User: What surface does this nanobody cover on its target, a bacterial PadR family transcriptional regulator?

Target: MDNKVLRKLFLGFIQIHILHHAKEEEIYGTWMLEELREHGYEISAGTLYPILHSMEKDKLLDKKEVNVDGKIRKYYSITNKGESVLNEARAKAYELFKEIN

Starting nanobody: QLQLVESGGGLVQAGGSLRLSCTASGSTSFMGWFRQGPGKEREFVAVIETMLGITYYVDSVKGRFTISRDNAKNTLYLQMNSLKSEDTAVYYCAAVRFGADPRIYWGKGTRVTVSS

The predicted pose of the binder on its target:
Amino acid sequence: MDNKVLRKLFLGFIQIHILHHAKEEEIYGTWMLEELREHGYEISAGTLYPILHSMEKDKLLDKKEVNVDGKIRKYYSITNKGESVLNEARAKAYELFKEIN
Amino acid sequence: QLQLVESGGGLVQAGGSLRLSCTASGSTSFMGWFRQGPGKEREFVAVIETMLGITYYVDSVKGRFTISRDNAKNTLYLQMNSLKSEDTAVYYCAAVRFGADPRIYWGKGTRVTVSS
């Protein structure tokens, strides 16, 4: 199978999961990497962190920077726009999965 | 290489029930069931997304089949109730793991025969 469809689903579900967790509580990059890996989403920091930045730039996430043991950690939470996107994206992502076979 | 092992197939009378299981050898992002009836193409049955637990079913099984997953055991279930002869098929467990080279993995299948 050509994996172009699977790659689109991968990127879409990464964003869905980011929004889902950011809705439940504040999240940060290294935590999100491990969470995704545990559920079969193997993604590098070099891919994930630009996605987080892009989602904050698009106003789907709000960013807060906090000093944690002398290092700045970036925390993200969901916005109202992000919640609207999350609800729509869930339905579409599952329809695409049904069609890839 | 992710391994999927199905079990629970068998012969059952129409109106009866069966529970299929599928154990995965590692983490997955999606798990689901497909089936292939005699002389037919393989068709989607049900899917569950592993992290959020959101499910989707083909219309012909809604209300009769329930997909679920035990995350601690990496095990997928399909509870099949009110079975009909049209449900006769080989049922395949499928899983997706996303990464740099995302793939669909398939089990060998387990046969379900529904007698009238």

Advisor: It covers a mostly helical surface, with hydrophobic target residues such as Leu6, Phe10, Phe13 and Phe97, the more polar His17 and His20, and the stretch from His39 to Glu42. Numbering is sequential along each chain, not by an antibody scheme. All structures and binding effects here are predictions, and experiments might show otherwise.

User: What does I54W+G99S do?

Advisor: Predicted affinity is much higher, and this mutant becomes the parent, the design that further replacements build on. In CDR2, Ile54 meets only target Arg90, while Trp54 also reaches Phe13 and Ile16. Ser99, like the glycine, just grazes the target. The larger ring plausibly buries more hydrophobic surface, though neither replacement is tested alone.

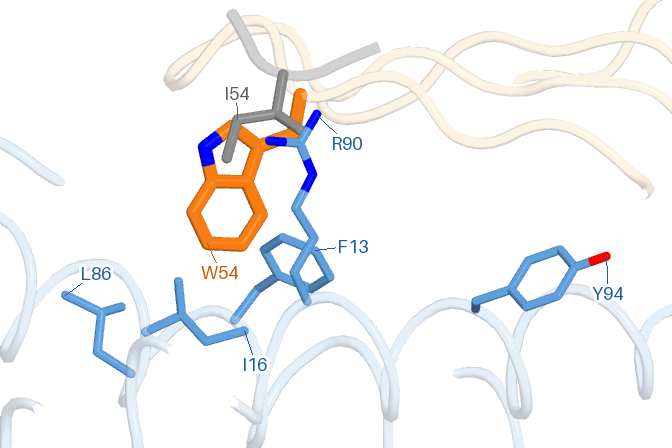
I54W beside target Phe13, Ile16 and Arg90, with the old side chain gray, the new orange and target residues blue. Throughout, dashed lines are the polar contacts of just the one model drawn; the description keeps to bonds found in a majority of the models.

User: And A100L, in CDR3?

Advisor: Predicted affinity is about the same, so the parent stays. Leucine keeps the backbone hydrogen bond to target Arg7 and adds contact with Phe10, to no evident benefit.

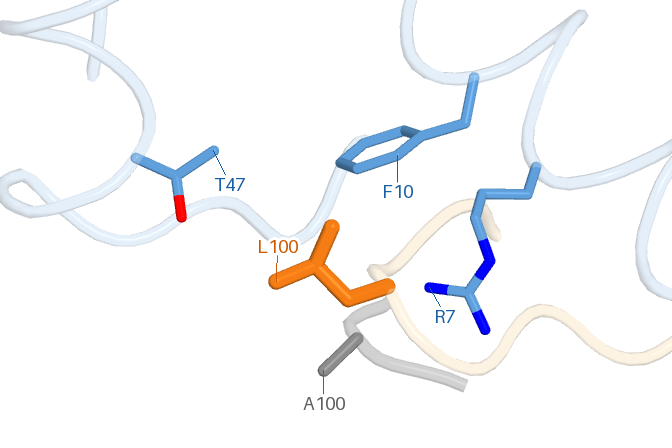
A100L near target Arg7 and Phe10.

User: How about T50S+M51S+V96I+F98G?

Advisor: This is a better predicted binder and the new parent. Ser51 keeps only target His39, giving up methionine's contacts with His17, His21 and Glu35. Gly98 sheds the ring's packing against target Leu9, Phe10 and Tyr41, position 96 shifts from Leu6 to Phe10, and position 50 makes no lasting contact. These mostly reduced contacts don't explain the gain.

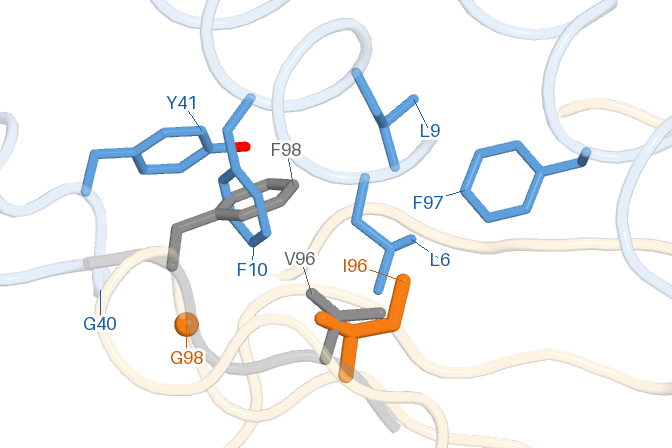
F98G and V96I near target Leu6, Phe10 and Tyr41.

User: What happens with F30R+V47M?

Advisor: It is predicted to impair binding severely and is dropped, with no reliable bound structure. In the parent, Phe30 of CDR1 sits among target Leu9, Phe10, Phe13 and Phe97, and Val47 also touches Phe97. Burying a charge there is probably costly, although methionine may contribute.

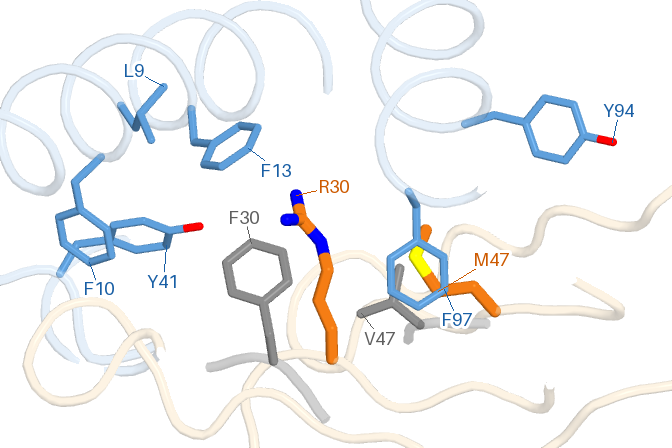
F30R and V47M near target Phe13 and Phe97.

User: And S51K+G98I+P102I+I104V?

Advisor: This mutant is expected to be a much weaker binder, and its placement is uncertain. The parent, which stays, rests Ser51 on target His39, and Pro102 and Ile104 on target Leu6. Replacing both a glycine and a proline could reshape CDR3, but no single cause is isolated.

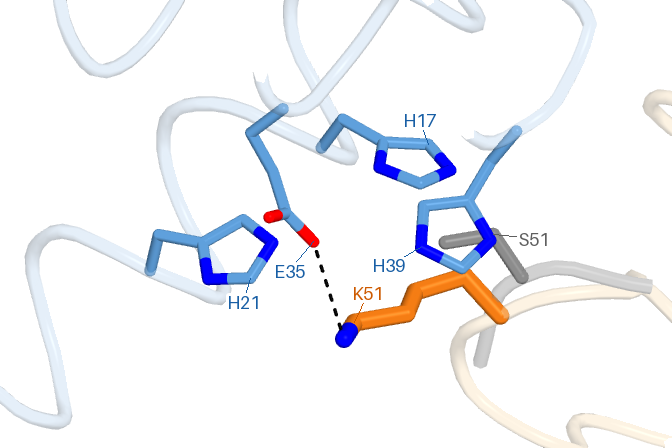
S51K near target His17, Glu35 and His39.

User: What about E49D+L52V?

Advisor: The pair is computed to be roughly neutral and isn't kept. The shorter Asp49 loses hydrogen bonds to target His17 and Tyr41, and Val52 keeps His20 but loses His17. The binder's Trp54 gains target Phe13, His17 and Tyr94, which may compensate.

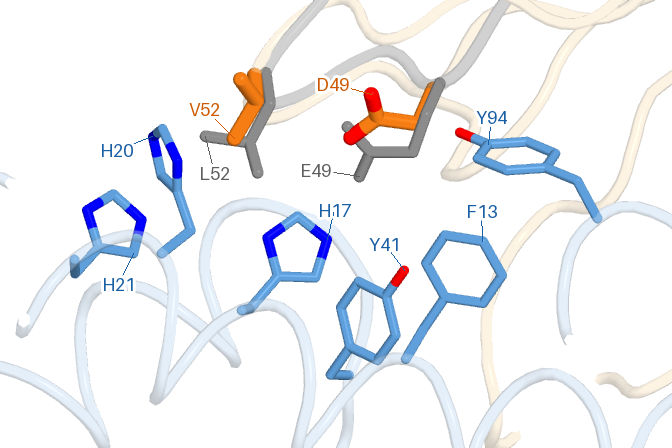
E49D and L52V near target His17, His20 and Tyr41.

User: What does S29R do?

Advisor: Predicted affinity is far lower, with no dependable complex, so Ser29 stays. This CDR1 serine lies against target Phe10 and hydrogen-bonds to the His39 backbone. A long, charged arginine may not fit that space.

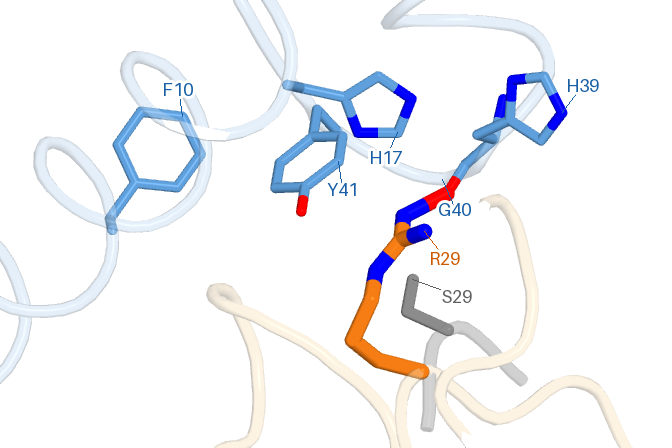
S29R near target Phe10 and His39.

User: And L52Q+S99G?

Advisor: It is a far poorer predicted binder, without a settled position, and is set aside. The parent's Leu52 lies against target His17 and His20, while its Ser99 now hydrogen-bonds to the target backbone at Gly40 and Glu42. Losing either the nonpolar packing or the hydroxyl could be responsible.

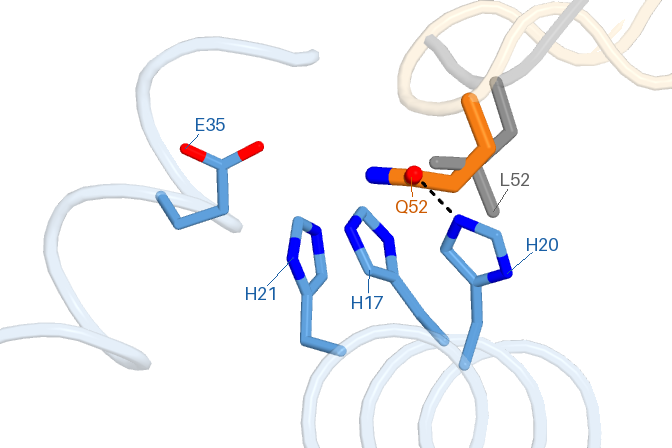
L52Q near target His17 and His20.

User: How does P102I+R103Y fare?

Advisor: It is computed to be strongly unfavorable and is discarded, its contacts unresolved. The parent's Pro102 rests on target Leu6, which Arg103 only brushes. Both mutants carrying Ile102 so far fare badly, suggesting that a branched side chain suits this part of CDR3 poorly, though neither isolates it.

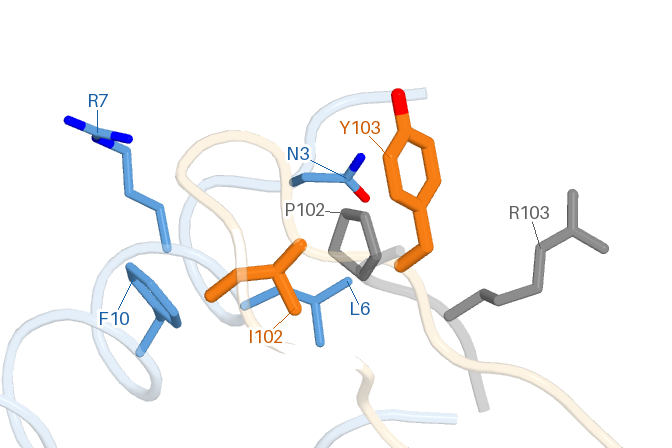
P102I and R103Y near target Asn3 and Leu6.

User: What about S29D+S51D+W54F+I104V?

Advisor: Predicted affinity is much lower and no trustworthy structure emerges, so the parent stands. Two serines touching target His39 become carboxylates, perhaps repelled by nearby target Glu35. The replacements also shrink the ring against target Ile16, His20 and Arg90, and the side chain against Leu6 and Ile100.

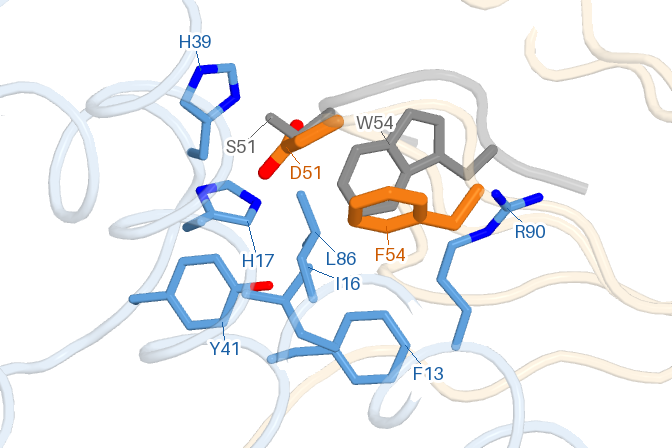
W54F and S51D near target Ile16, His39 and Arg90.

User: And S51Q+Y56V+A100R+P102N?

Advisor: This set is predicted to impair binding greatly and isn't adopted. In the parent, these positions touch target His39, Tyr94, Glu42 and Leu6, respectively. Lost aromatic packing at 56 or a looser CDR3 might matter, but the mutant can't be placed reliably enough to tell.

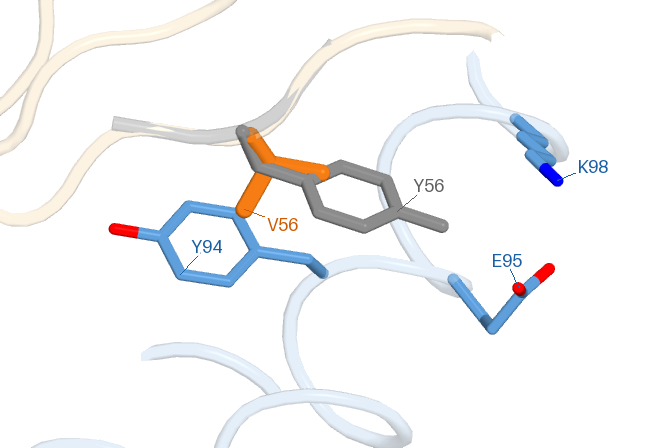
Y56V overlaid on the parent's pose, near target Tyr94 and Lys98.

User: What comes of V47F+S51Y?

Advisor: It is expected to bind about as well as the parent, which stays. Phe47 touches target Phe97, as valine does. Tyr51 reaches target His17 and hydrogen-bonds to His21 and Glu35, but the binder's Ser29 and Glu49 lose their bonds to target His39 and Tyr41. The gains and losses may cancel.

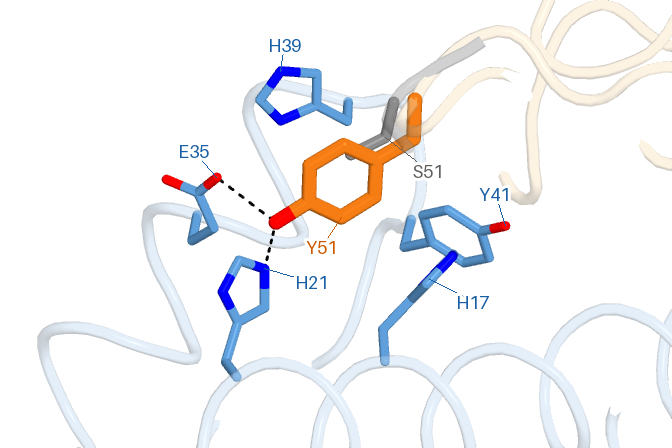
S51Y near target His21, Glu35 and His39.

User: And L52D?

Advisor: It is a much poorer predicted binder, with no clear bound arrangement, so Leu52 remains. Leucine covers the rings of target His17 and His20. Aspartate is similar in size but costly to strip of water, and since valine is tolerated alongside E49D, nonpolar character seems to matter here.

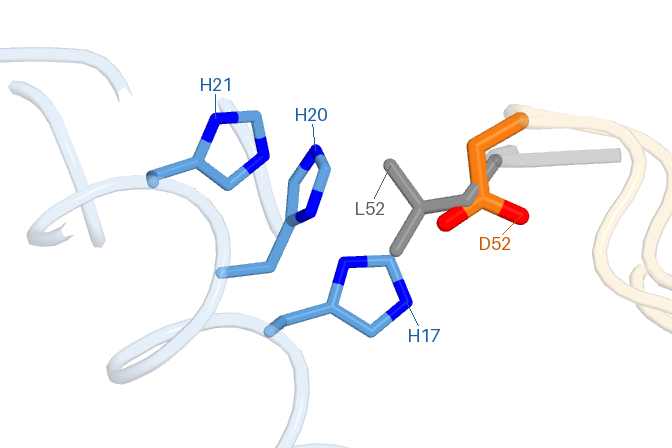
L52D overlaid on the parent's pose, near target His17 and His20.

User: What does T28Y do?

Advisor: It is predicted to improve binding and joins the parent. Neither threonine nor tyrosine holds a steady contact with the target, so contacts don't explain this. An effect on CDR1's shape is possible.

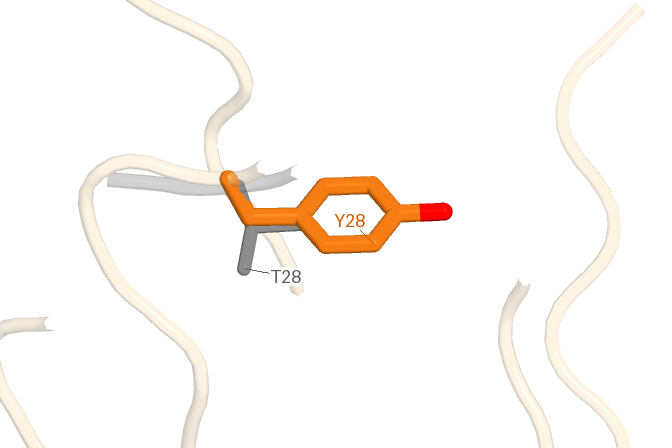
T28Y, with no target residue close enough to draw.

User: How about A100L+P102A?

Advisor: Predicted affinity is higher, and both replacements carry forward. Ala100 touches target Glu42, whereas Leu100 lies against Phe10 and makes a backbone hydrogen bond to Arg7. Ala102 retains target Leu6, and the binder's Phe44 and Trp54 gain target Tyr94 and Phe13, respectively. A100L alone is neutral in an earlier parent, so the gain may depend on Ala102 or on the intervening replacements.

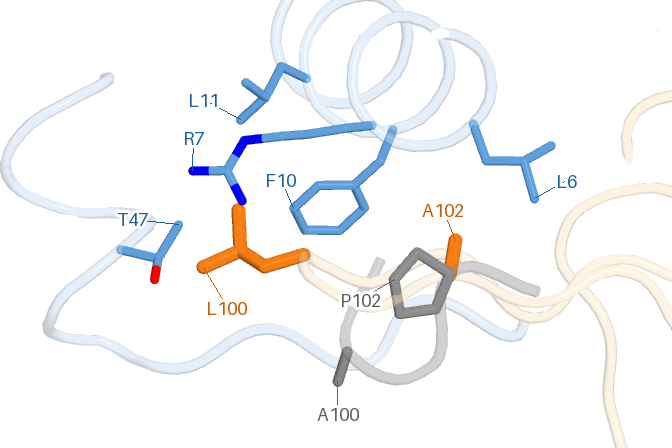
A100L and P102A near target Leu6, Arg7 and Phe10, with the old binder overlaid on the new pose.

User: And Y28F+F30Y+S99L+R103S?

Advisor: The combination is computed to be highly unfavorable, gives no credible complex and is dropped. Positions 28, 99 and 103 only skim the target in the parent, while Phe30 nestles against target Phe13 and Phe97. A hydroxyl there is a plausible but unproven cause.

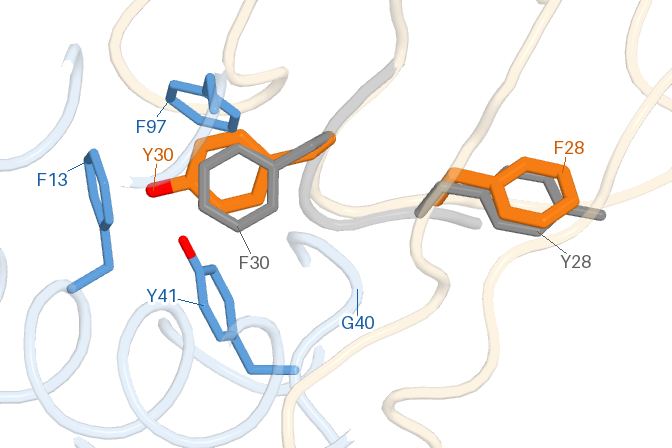
F30Y and Y28F overlaid on the parent's pose, near target Phe13, Gly40 and Phe97.

User: What about S51M+I96V?

Advisor: Restoring these starting residues gives a poorer predicted binder, so the parent is unchanged. Met51 regains target His17, His21 and Glu35, and position 96 touches Leu6 either way. The added contacts don't account for the decline.

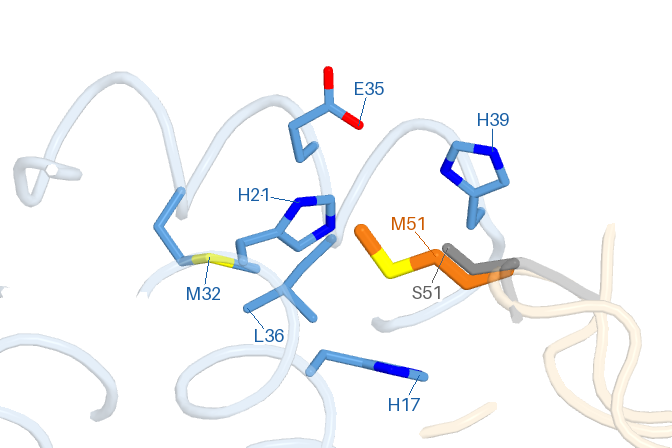
S51M near target His17, His21 and Glu35.

User: And F30D+S51D+L100W+I104P?

Advisor: It is expected to be a far weaker binder, of uncertain orientation, and isn't kept. Asp30 would put a charge against target Phe13 and Phe97, and Asp51 another beside His39. Trp100 adds bulk where leucine meets target Phe10, and Pro104 could distort CDR3 near Leu6. Any of these might contribute.

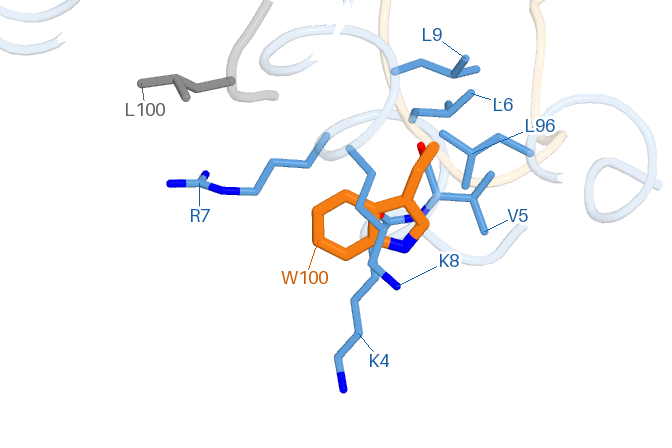
L100W overlaid on the parent's pose, near target Leu6 and Arg7.

User: Which design is best overall?

Advisor: The current parent, T28Y+T50S+M51S+I54W+V96I+F98G+G99S+A100L+P102A, has far higher predicted affinity than the start and a confidently modelled interface.

Final nanobody: QLQLVESGGGLVQAGGSLRLSCTASGSYSFMGWFRQGPGKEREFVAVIESSLGWTYYVDSVKGRFTISRDNAKNTLYLQMNSLKSEDTAVYYCAAIRGSLDARIYWGKGTRVTVSS

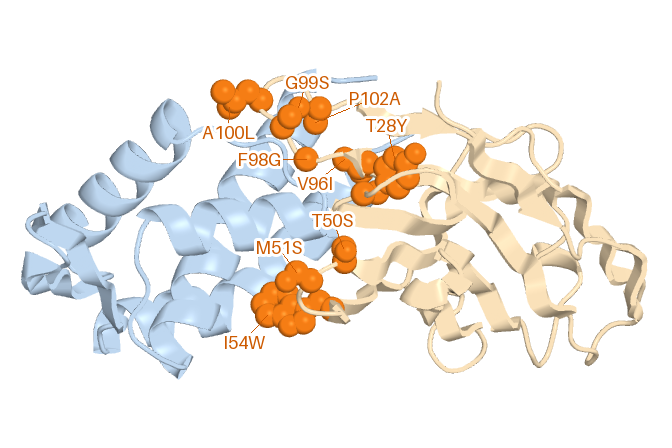
The final complex, with the target pale blue, the binder pale orange and side chains that differ from the start as orange spheres.

User: What does this target want from a binder?

Advisor: The predictions favor an aromatic core, with the binder's Phe30, Phe44, Trp54 and Tyr56 covering target Phe13, Ile16, Arg90, Tyr94 and Phe97. They also favor aliphatic side chains around it: Leu52 on target His17 and His20, Leu100 on target Phe10, and Ile96, Ala102 and Ile104 on target Leu6.

Polar contacts complete the interface. The binder's Gly98 pairs with the target backbone at Gly40 and Glu42, and Arg97 forms a salt bridge with Glu42. Its Glu49 hydrogen-bonds to target His17 and Tyr41, though those bonds appear replaceable. Serine suffices at 51, and tyrosine is favored at 28 for unclear reasons.

The clearest things to avoid are arginine at 29 and aspartate at 52. Charged or more polar residues at 30, aspartate at 51 and isoleucine at 102 also look unfavorable, though only combined mutants support that.